User: The target is arabinogalactan endo-1,4-beta-galactosidase from Streptomyces.

Target sequence: MRTPKKTTALRALGTAVAALGLVAGVQAPSAVAAEGGGVWKNANSQRVLEVGGWSTANGALVNQWDFHGGANQRWVSTGKWIDGQYWGTLENANSDKCLEVADWGTGNGAIVRQWQCTGGANQQWNQHYYDDNVFYLINKHSGKCLEISGWSTVNGARAQQWDCHGGTNQLWVV

Starting minibinder: MELTEEERRRLERRRRVQRAAYREKRAILRELDRLRKRTDDPEVKEEIDDIGSLVFKVFQEIIEALLAALE

Computed backbone of the complex, before any changes:
Amino acid sequence: MRTPKKTTALRALGTAVAALGLVAGVQAPSAVAAEGGGVWKNANSQRVLEVGGWSTANGALVNQWDFHGGANQRWVSTGKWIDGQYWGTLENANSDKCLEVADWGTGNGAIVRQWQCTGGANQQWNQHYYDDNVFYLINKHSGKCLEISGWSTVNGARAQQWDCHGGTNQLWVV
Amino acid sequence: MELTEEERRRLERRRRVQRAAYREKRAILRELDRLRKRTDDPEVKEEIDDIGSLVFKVFQEIIEALLAALE
């Protein structure tokens, strides 16, 4: 009996994953084409990550707000899995702009905003597993976590980066 | 503004579908990570990473299609 090579087994797994995507893609009707993108709920406040005011401008601040399902509260992920870690952009469905730490900031409290996608490391986020559907969002440039400032629970409270400490204001539920 | 009972039920169905999809995605990624740790062959590691990237892309498409169908 011949045992399969490791690469053959891995290719079979990749084919099975691709087939699942094909079935899902074929079944989605164009007339109900969804507003794409994930909704990121802050575990502390239960409010969701959004670009305030439906802004499409570079520099528009990112904050938390009550969920309403609008495109400004939806984030499309594009990225790669490398060495057990997913690194990618988070692109606002309303503006097509990227979540970033402003001005390549590395400090605690640095502003998080939307900006034209540049491919820069300040616009790359590790979706780091805390639980099956709960993540830290870690900035590639600074190594710091996305959080809601000051443990605030109110609408309009701003997002910022801060040293990762495991607090619920740094945990994002999908 | 206050959500209607129908709106609340729809949102809960969406959440359940999304949680289930993310659970399955993580289960696959955990297995890929286990396989990656059992090999020293860089070619095999690279292939595992490529599959992991495909998992992220495919599940994003699946989640979006499932949520669209619930609307």

Advisor: Every structure and binding outcome here is predicted, and none is measured.

User: The binder's Arg14 lies near the like-charged target Arg74, and its Val55 rests against target Val17. Does Arg14→Leu with Val55→Asp give the target a stronger partner?

Advisor: No, a far weaker one is predicted, with no reliable placement of the binder. Putting a charge against nonpolar Val17 is a plausible cause, but the effects of the two replacements cannot be separated. The starting design remains the parent sequence.

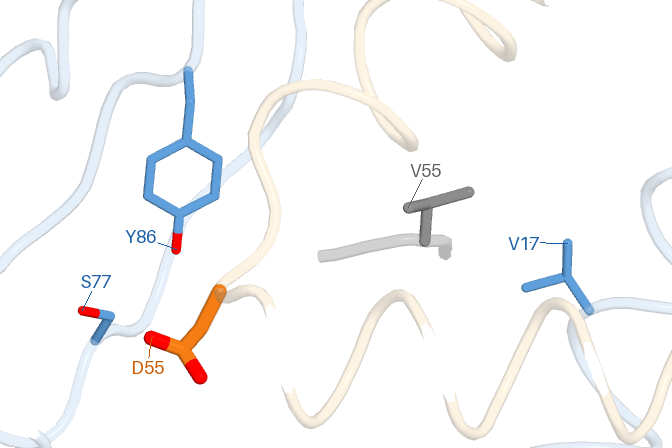
Val55→Asp is overlaid on the earlier pose near target Val17, Ser77 and Tyr86, with the old side chain gray, the new one orange and target residues blue. In every panel, a dashed line is a polar contact in that particular model; the discussion ignores those that don't recur across predictions.

User: Binder Glu64 touches target Gly36 and hydrogen-bonds to the backbone of target Gly37. Which way does binding move with Glu64→Arg?

Advisor: Predicted binding stays about level, so the parent sequence stands. The binder takes a different pose in which the arginine has no steady partner, suggesting that the glutamate's contacts are dispensable.

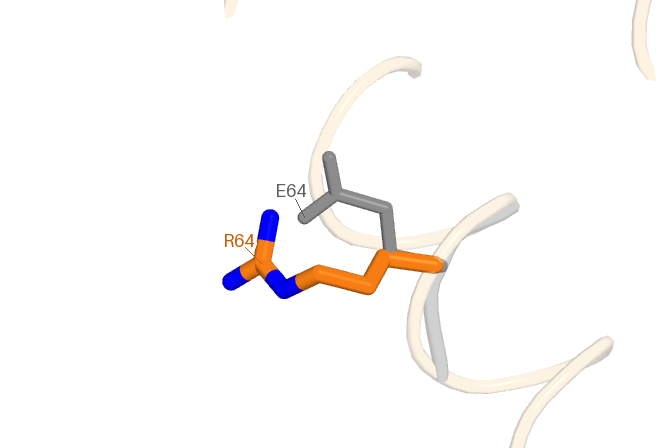
Glu64→Arg is shown with the old binder overlaid on the new pose.

User: Leu29, in the binder's first helix, nestles against target Trp81 and Tyr129. Does Leu29→Phe strengthen or weaken the complex?

Advisor: It greatly weakens the modelled complex, and no dependable pose emerges. Phenylalanine is also hydrophobic, but its rigid ring may not fit where leucine does.

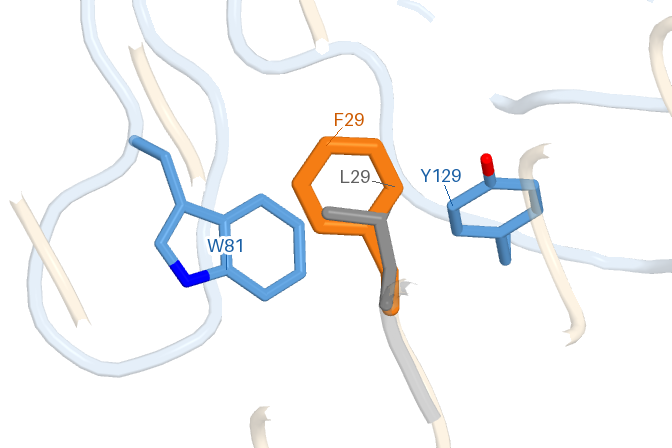
Leu29→Phe is overlaid on the earlier pose beside target Trp81 and Tyr129.

User: Binder Arg23 forms a salt bridge with target Asp132, while binder Asp49 touches target Ile82 and hydrogen-bonds to the backbone of target Asp83. Does Arg23→Met with Asp49→Ala make a stronger partner?

Advisor: No, a weaker one is expected, and its position is uncertain. Neither new side chain can supply those polar interactions, so either loss could be responsible.

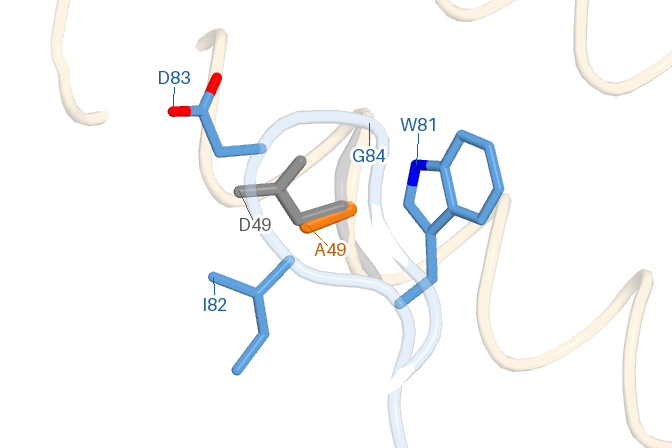
Asp49→Ala is overlaid on the earlier pose near target Trp81, Ile82 and Asp83.

User: Binder Arg26 lies against target Tyr129 and forms salt bridges with target Asp131 and Asp132. Where does binding go with Arg26→Trp plus Leu29→Tyr, at the leucine beside target Trp81 and Tyr129?

Advisor: Sharply downward in the prediction, with no trustworthy pose. Lost charge pairing and crowding by the new rings could both contribute.

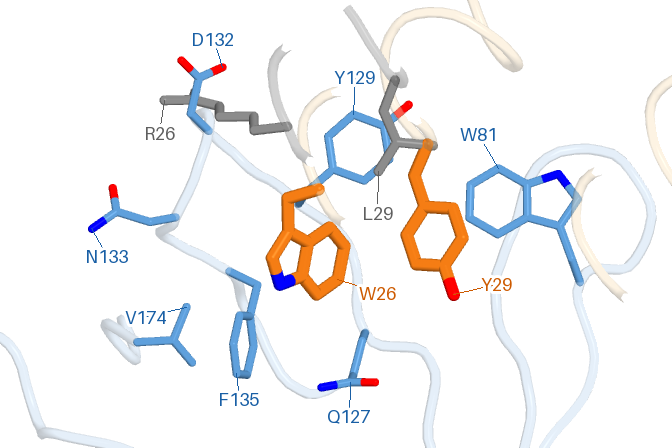
Arg26→Trp and Leu29→Tyr appear with target residues including Trp81, Tyr129 and Asp132.

User: Binder Arg36 makes a salt bridge with target Asp83. Does Arg36→Phe strengthen or weaken the complex?

Advisor: It weakens the predicted complex severely, leaving the pose unresolved. A phenyl ring cannot pair with a carboxylate, so the salt bridge probably matters.

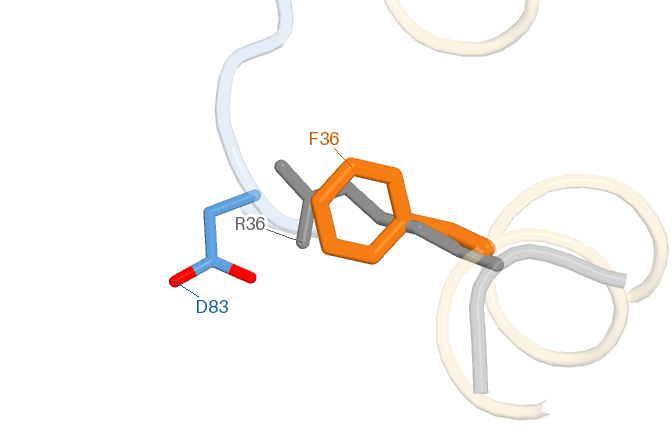
Arg36→Phe is overlaid on the earlier pose beside target Asp83.

User: Does Asp49→Asn, at the binder's contact with target Ile82 and the Asp83 backbone, yield a stronger partner?

Advisor: No, a weaker one is computed, without a clear pose. Asparagine is similar in size but neutral, and a charged carboxylate may accept the backbone hydrogen bond better.

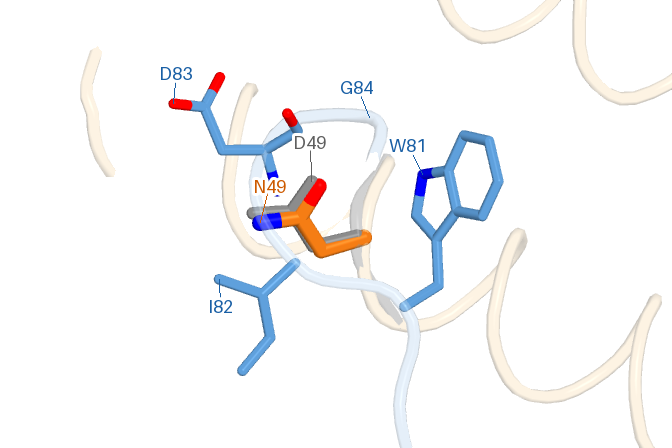
Asp49→Asn is overlaid on the earlier pose near target Ile82, Asp83 and Gly84.

User: How does binding change with Arg26→Lys, at the position facing target Tyr129, Asp131 and Asp132?

Advisor: It is predicted to deteriorate, and the mutant cannot be placed reliably. Lysine keeps the charge, so arginine's reach or flat guanidinium group may count as well.

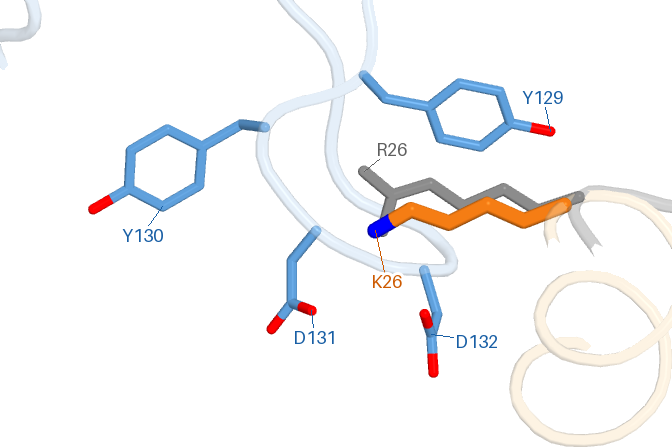
Arg26→Lys appears with target Tyr129, Tyr130, Asp131 and Asp132.

User: At that same site, does Arg26→Leu strengthen or weaken the complex?

Advisor: It weakens the computed complex greatly, and no convincing pose is found. Leucine is shorter and uncharged, which likely leaves the target's acidic loop without a partner here.

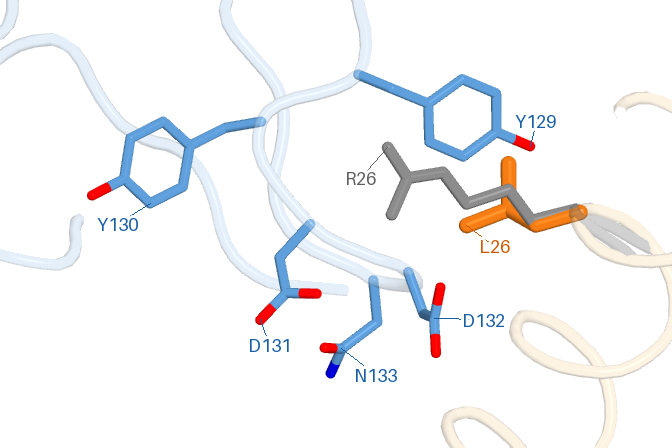
Arg26→Leu is overlaid on the earlier pose near target Tyr129, Asp131 and Asp132.

User: Phe56, in the binder's second helix, sits against target Trp81 and Tyr86. Does Phe56→Trp give the target a stronger partner?

Advisor: Yes, a stronger one is predicted. Tryptophan keeps those contacts and also reaches target Gln127 and Tyr129, although binder Ile51 loses touch with target Leu13. The larger ring probably covers this aromatic patch more fully. This mutant becomes the parent sequence.

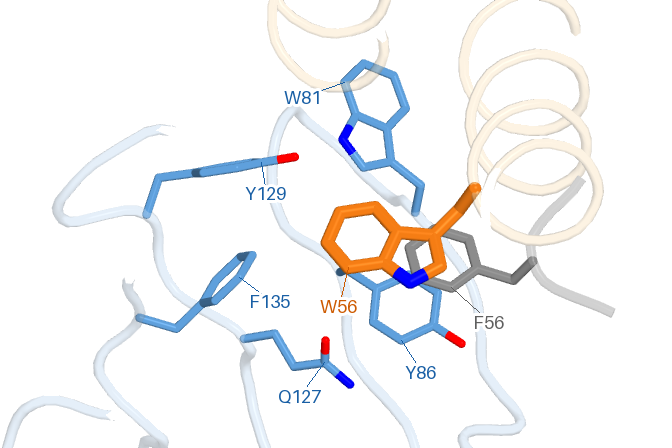
Phe56→Trp appears among target Trp81, Tyr86, Gln127, Tyr129 and Phe135.

User: Asp33, in the binder's first helix, touches target Trp81 and lies near the like-charged target Asp83. Which direction does binding take with Asp33→Leu?

Advisor: Upward: modelled binding improves. The pose shifts and leucine meets target Trp81, Asp83 and Gly84, while binder Arg26 loses its salt bridge to target Asp131. The gain plausibly comes from removing repulsion and giving Trp81 a nonpolar neighbor. Leu33 joins Trp56 in the parent sequence.

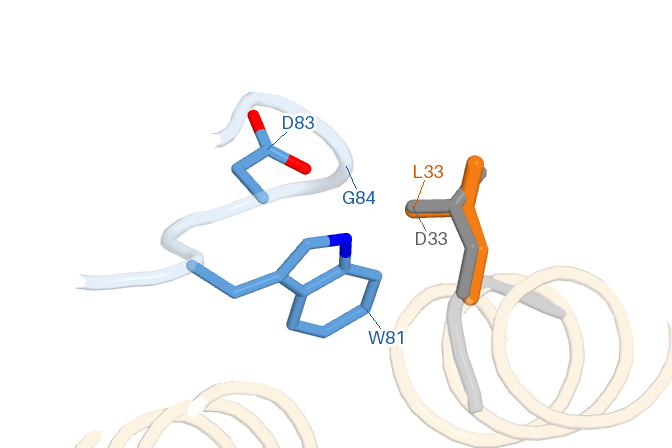
Asp33→Leu is shown in the new pose with target Trp81, Asp83 and Gly84.

User: Binder Glu7 has no lasting target contact, whereas binder Asp49 engages target Ile82 and Asp83. Does Glu7→Tyr with Asp49→Leu strengthen or weaken the complex?

Advisor: It is expected to weaken it greatly, and the pose is undetermined. Losing Asp49's backbone hydrogen bond would fit the earlier mutants, though a cost from Tyr7 cannot be excluded.

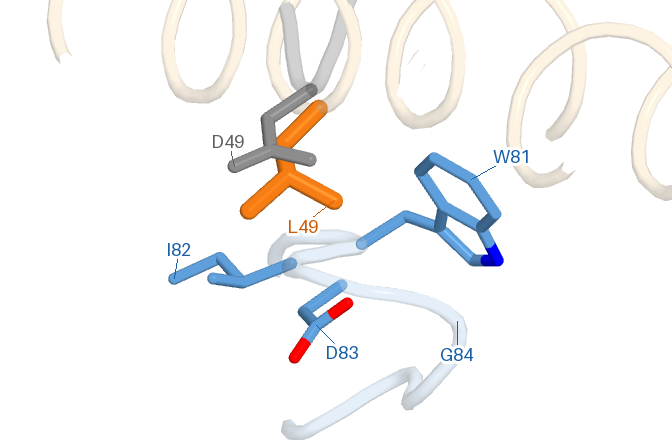
Asp49→Leu is overlaid on the earlier pose near target Trp81, Ile82 and Asp83.

User: Binder Arg26 now touches target Tyr129, Asp131 and Asp132, with a salt bridge to Asp132. Does Arg26→Trp alone make a stronger partner?

Advisor: No, a much weaker one in the prediction, with no reliable pose. Whatever the ring might offer target Tyr129 apparently cannot replace a positive charge beside the aspartates.

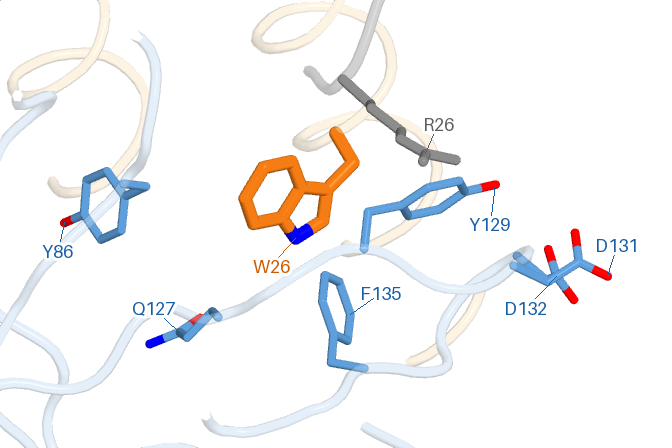
Arg26→Trp appears with target residues including Tyr129, Asp131 and Asp132.

User: Tyr22, in the binder's first helix, leans on target Asn133 and Val174. Which way does Tyr22→Val move binding?

Advisor: Steeply downward, as modelled, and the binder's placement becomes uncertain. Valine is probably too short to span that surface, and it also suits helices less well.

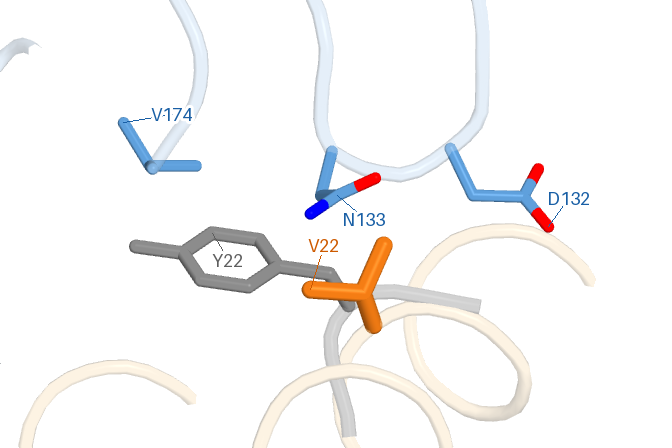
Tyr22→Val is overlaid on the earlier pose beside target Asp132, Asn133 and Val174.

User: In the current parent sequence, does Arg26→Lys, opposite target Tyr129, Asp131 and Asp132, strengthen or weaken the complex?

Advisor: It weakens the predicted complex. Yet in a shifted pose, lysine keeps those neighbors and forms salt bridges with Asp131 and Asp132. Binder Gln18 gains packing and a backbone hydrogen bond with target Val174, while binder Arg15 approaches the like-charged target Lys41. These contacts do not clearly explain the decline.

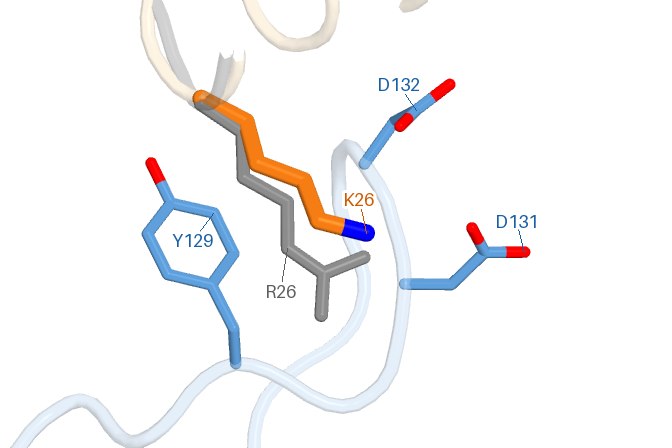
Arg26→Lys is shown in the new pose with target Tyr129, Asp131 and Asp132.

User: Against that same tyrosine and acidic loop, does Arg26→Asn give a stronger partner?

Advisor: No, a far weaker one is computed, with no dependable pose. Asparagine is short and neutral, so polarity alone seems insufficient.

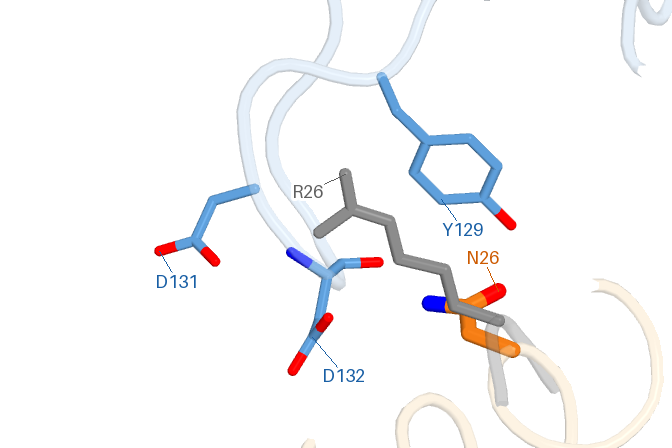
Arg26→Asn is overlaid on the earlier pose beside target Tyr129, Asp131 and Asp132.

User: Leu67, near the end of the binder's second helix, makes no consistent target contact. How does binding respond to Leu67→Pro?

Advisor: Little change is predicted, and the replacement is not kept. Proline also lacks a steady contact, though the pose shifts, restoring the salt bridge from binder Arg26 to target Asp131 and bringing binder Glu64 against target Gly37. A helix breaker may be tolerable so near the terminus.

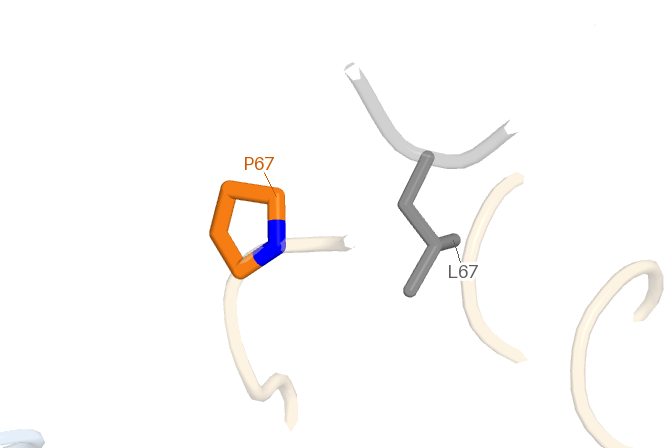
Leu67→Pro is shown with the old binder overlaid on the new pose.

User: Binder Gln18 only grazes target Val174, and binder Ser53 hydrogen-bonds to the backbone of target Trp81. Does Gln18→Ile with Ser53→Thr strengthen or weaken the complex?

Advisor: It strengthens the modelled complex, and both replacements are kept. Ile18 has no steady contact, while Thr53 retains the hydrogen bond and also touches target Lys80. As the pose shifts, binder Tyr22 meets target Asp132, binder Leu29 regains target Tyr129, and binder Arg26 recovers its salt bridge to target Asp131. Binder Glu64 loses its hydrogen bond to target Gly37. Threonine's extra methyl group may help, but neither replacement can be credited alone.

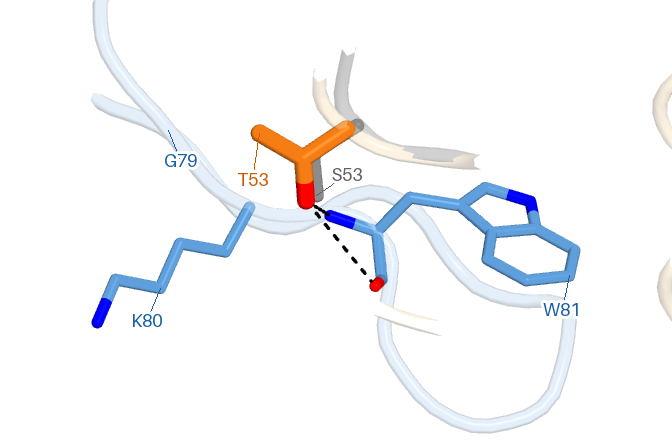
Ser53→Thr is shown in the new pose with target Gly79, Lys80 and Trp81.

User: Which design is best overall?

Advisor: The one carrying Gln18→Ile, Asp33→Leu, Ser53→Thr and Phe56→Trp. It is predicted to bind far better than the start, with a confidently modelled interface.

Final sequence: MELTEEERRRLERRRRVIRAAYREKRAILRELLRLRKRTDDPEVKEEIDDIGTLVWKVFQEIIEALLAALE

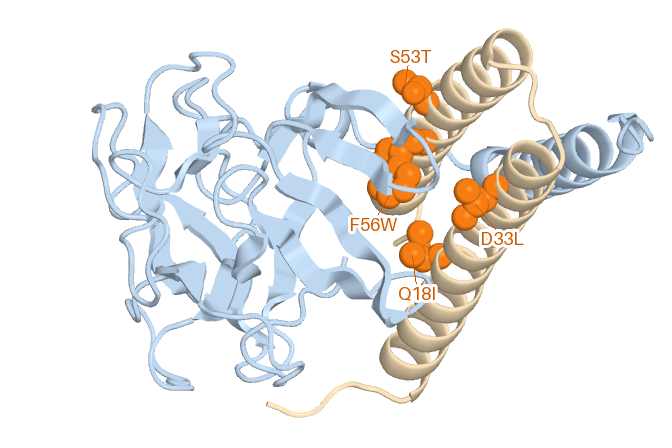
The whole final complex shows the target in pale blue and the binder in pale orange, with side chains that differ from the start as orange spheres.

User: What does this target want from a binder?

Advisor: The predictions favor nonpolar packing around target Trp81, supplied by binder Leu29, Leu32, Leu33 and Trp56. The large ring at 56 also reaches target Tyr86, Tyr129 and Phe135, whereas position 29 does better with leucine than with an aromatic ring.

Around that patch, they favor binder arginines facing target aspartates: Arg26 at Asp131 and Asp132, Arg36 at Asp83, and possibly Arg23 at Asp132, though it is never replaced alone. They also favor binder Tyr22 against target Asn133 and Val174, and hydrogen bonds to the target backbone from binder Asp49 and a small hydroxyl side chain at 53.

They disfavor replacing Arg26, even with lysine, removing the charge at 36 or 49, shrinking Tyr22 to valine, and placing an acid at binder position 33 or, less certainly, 55.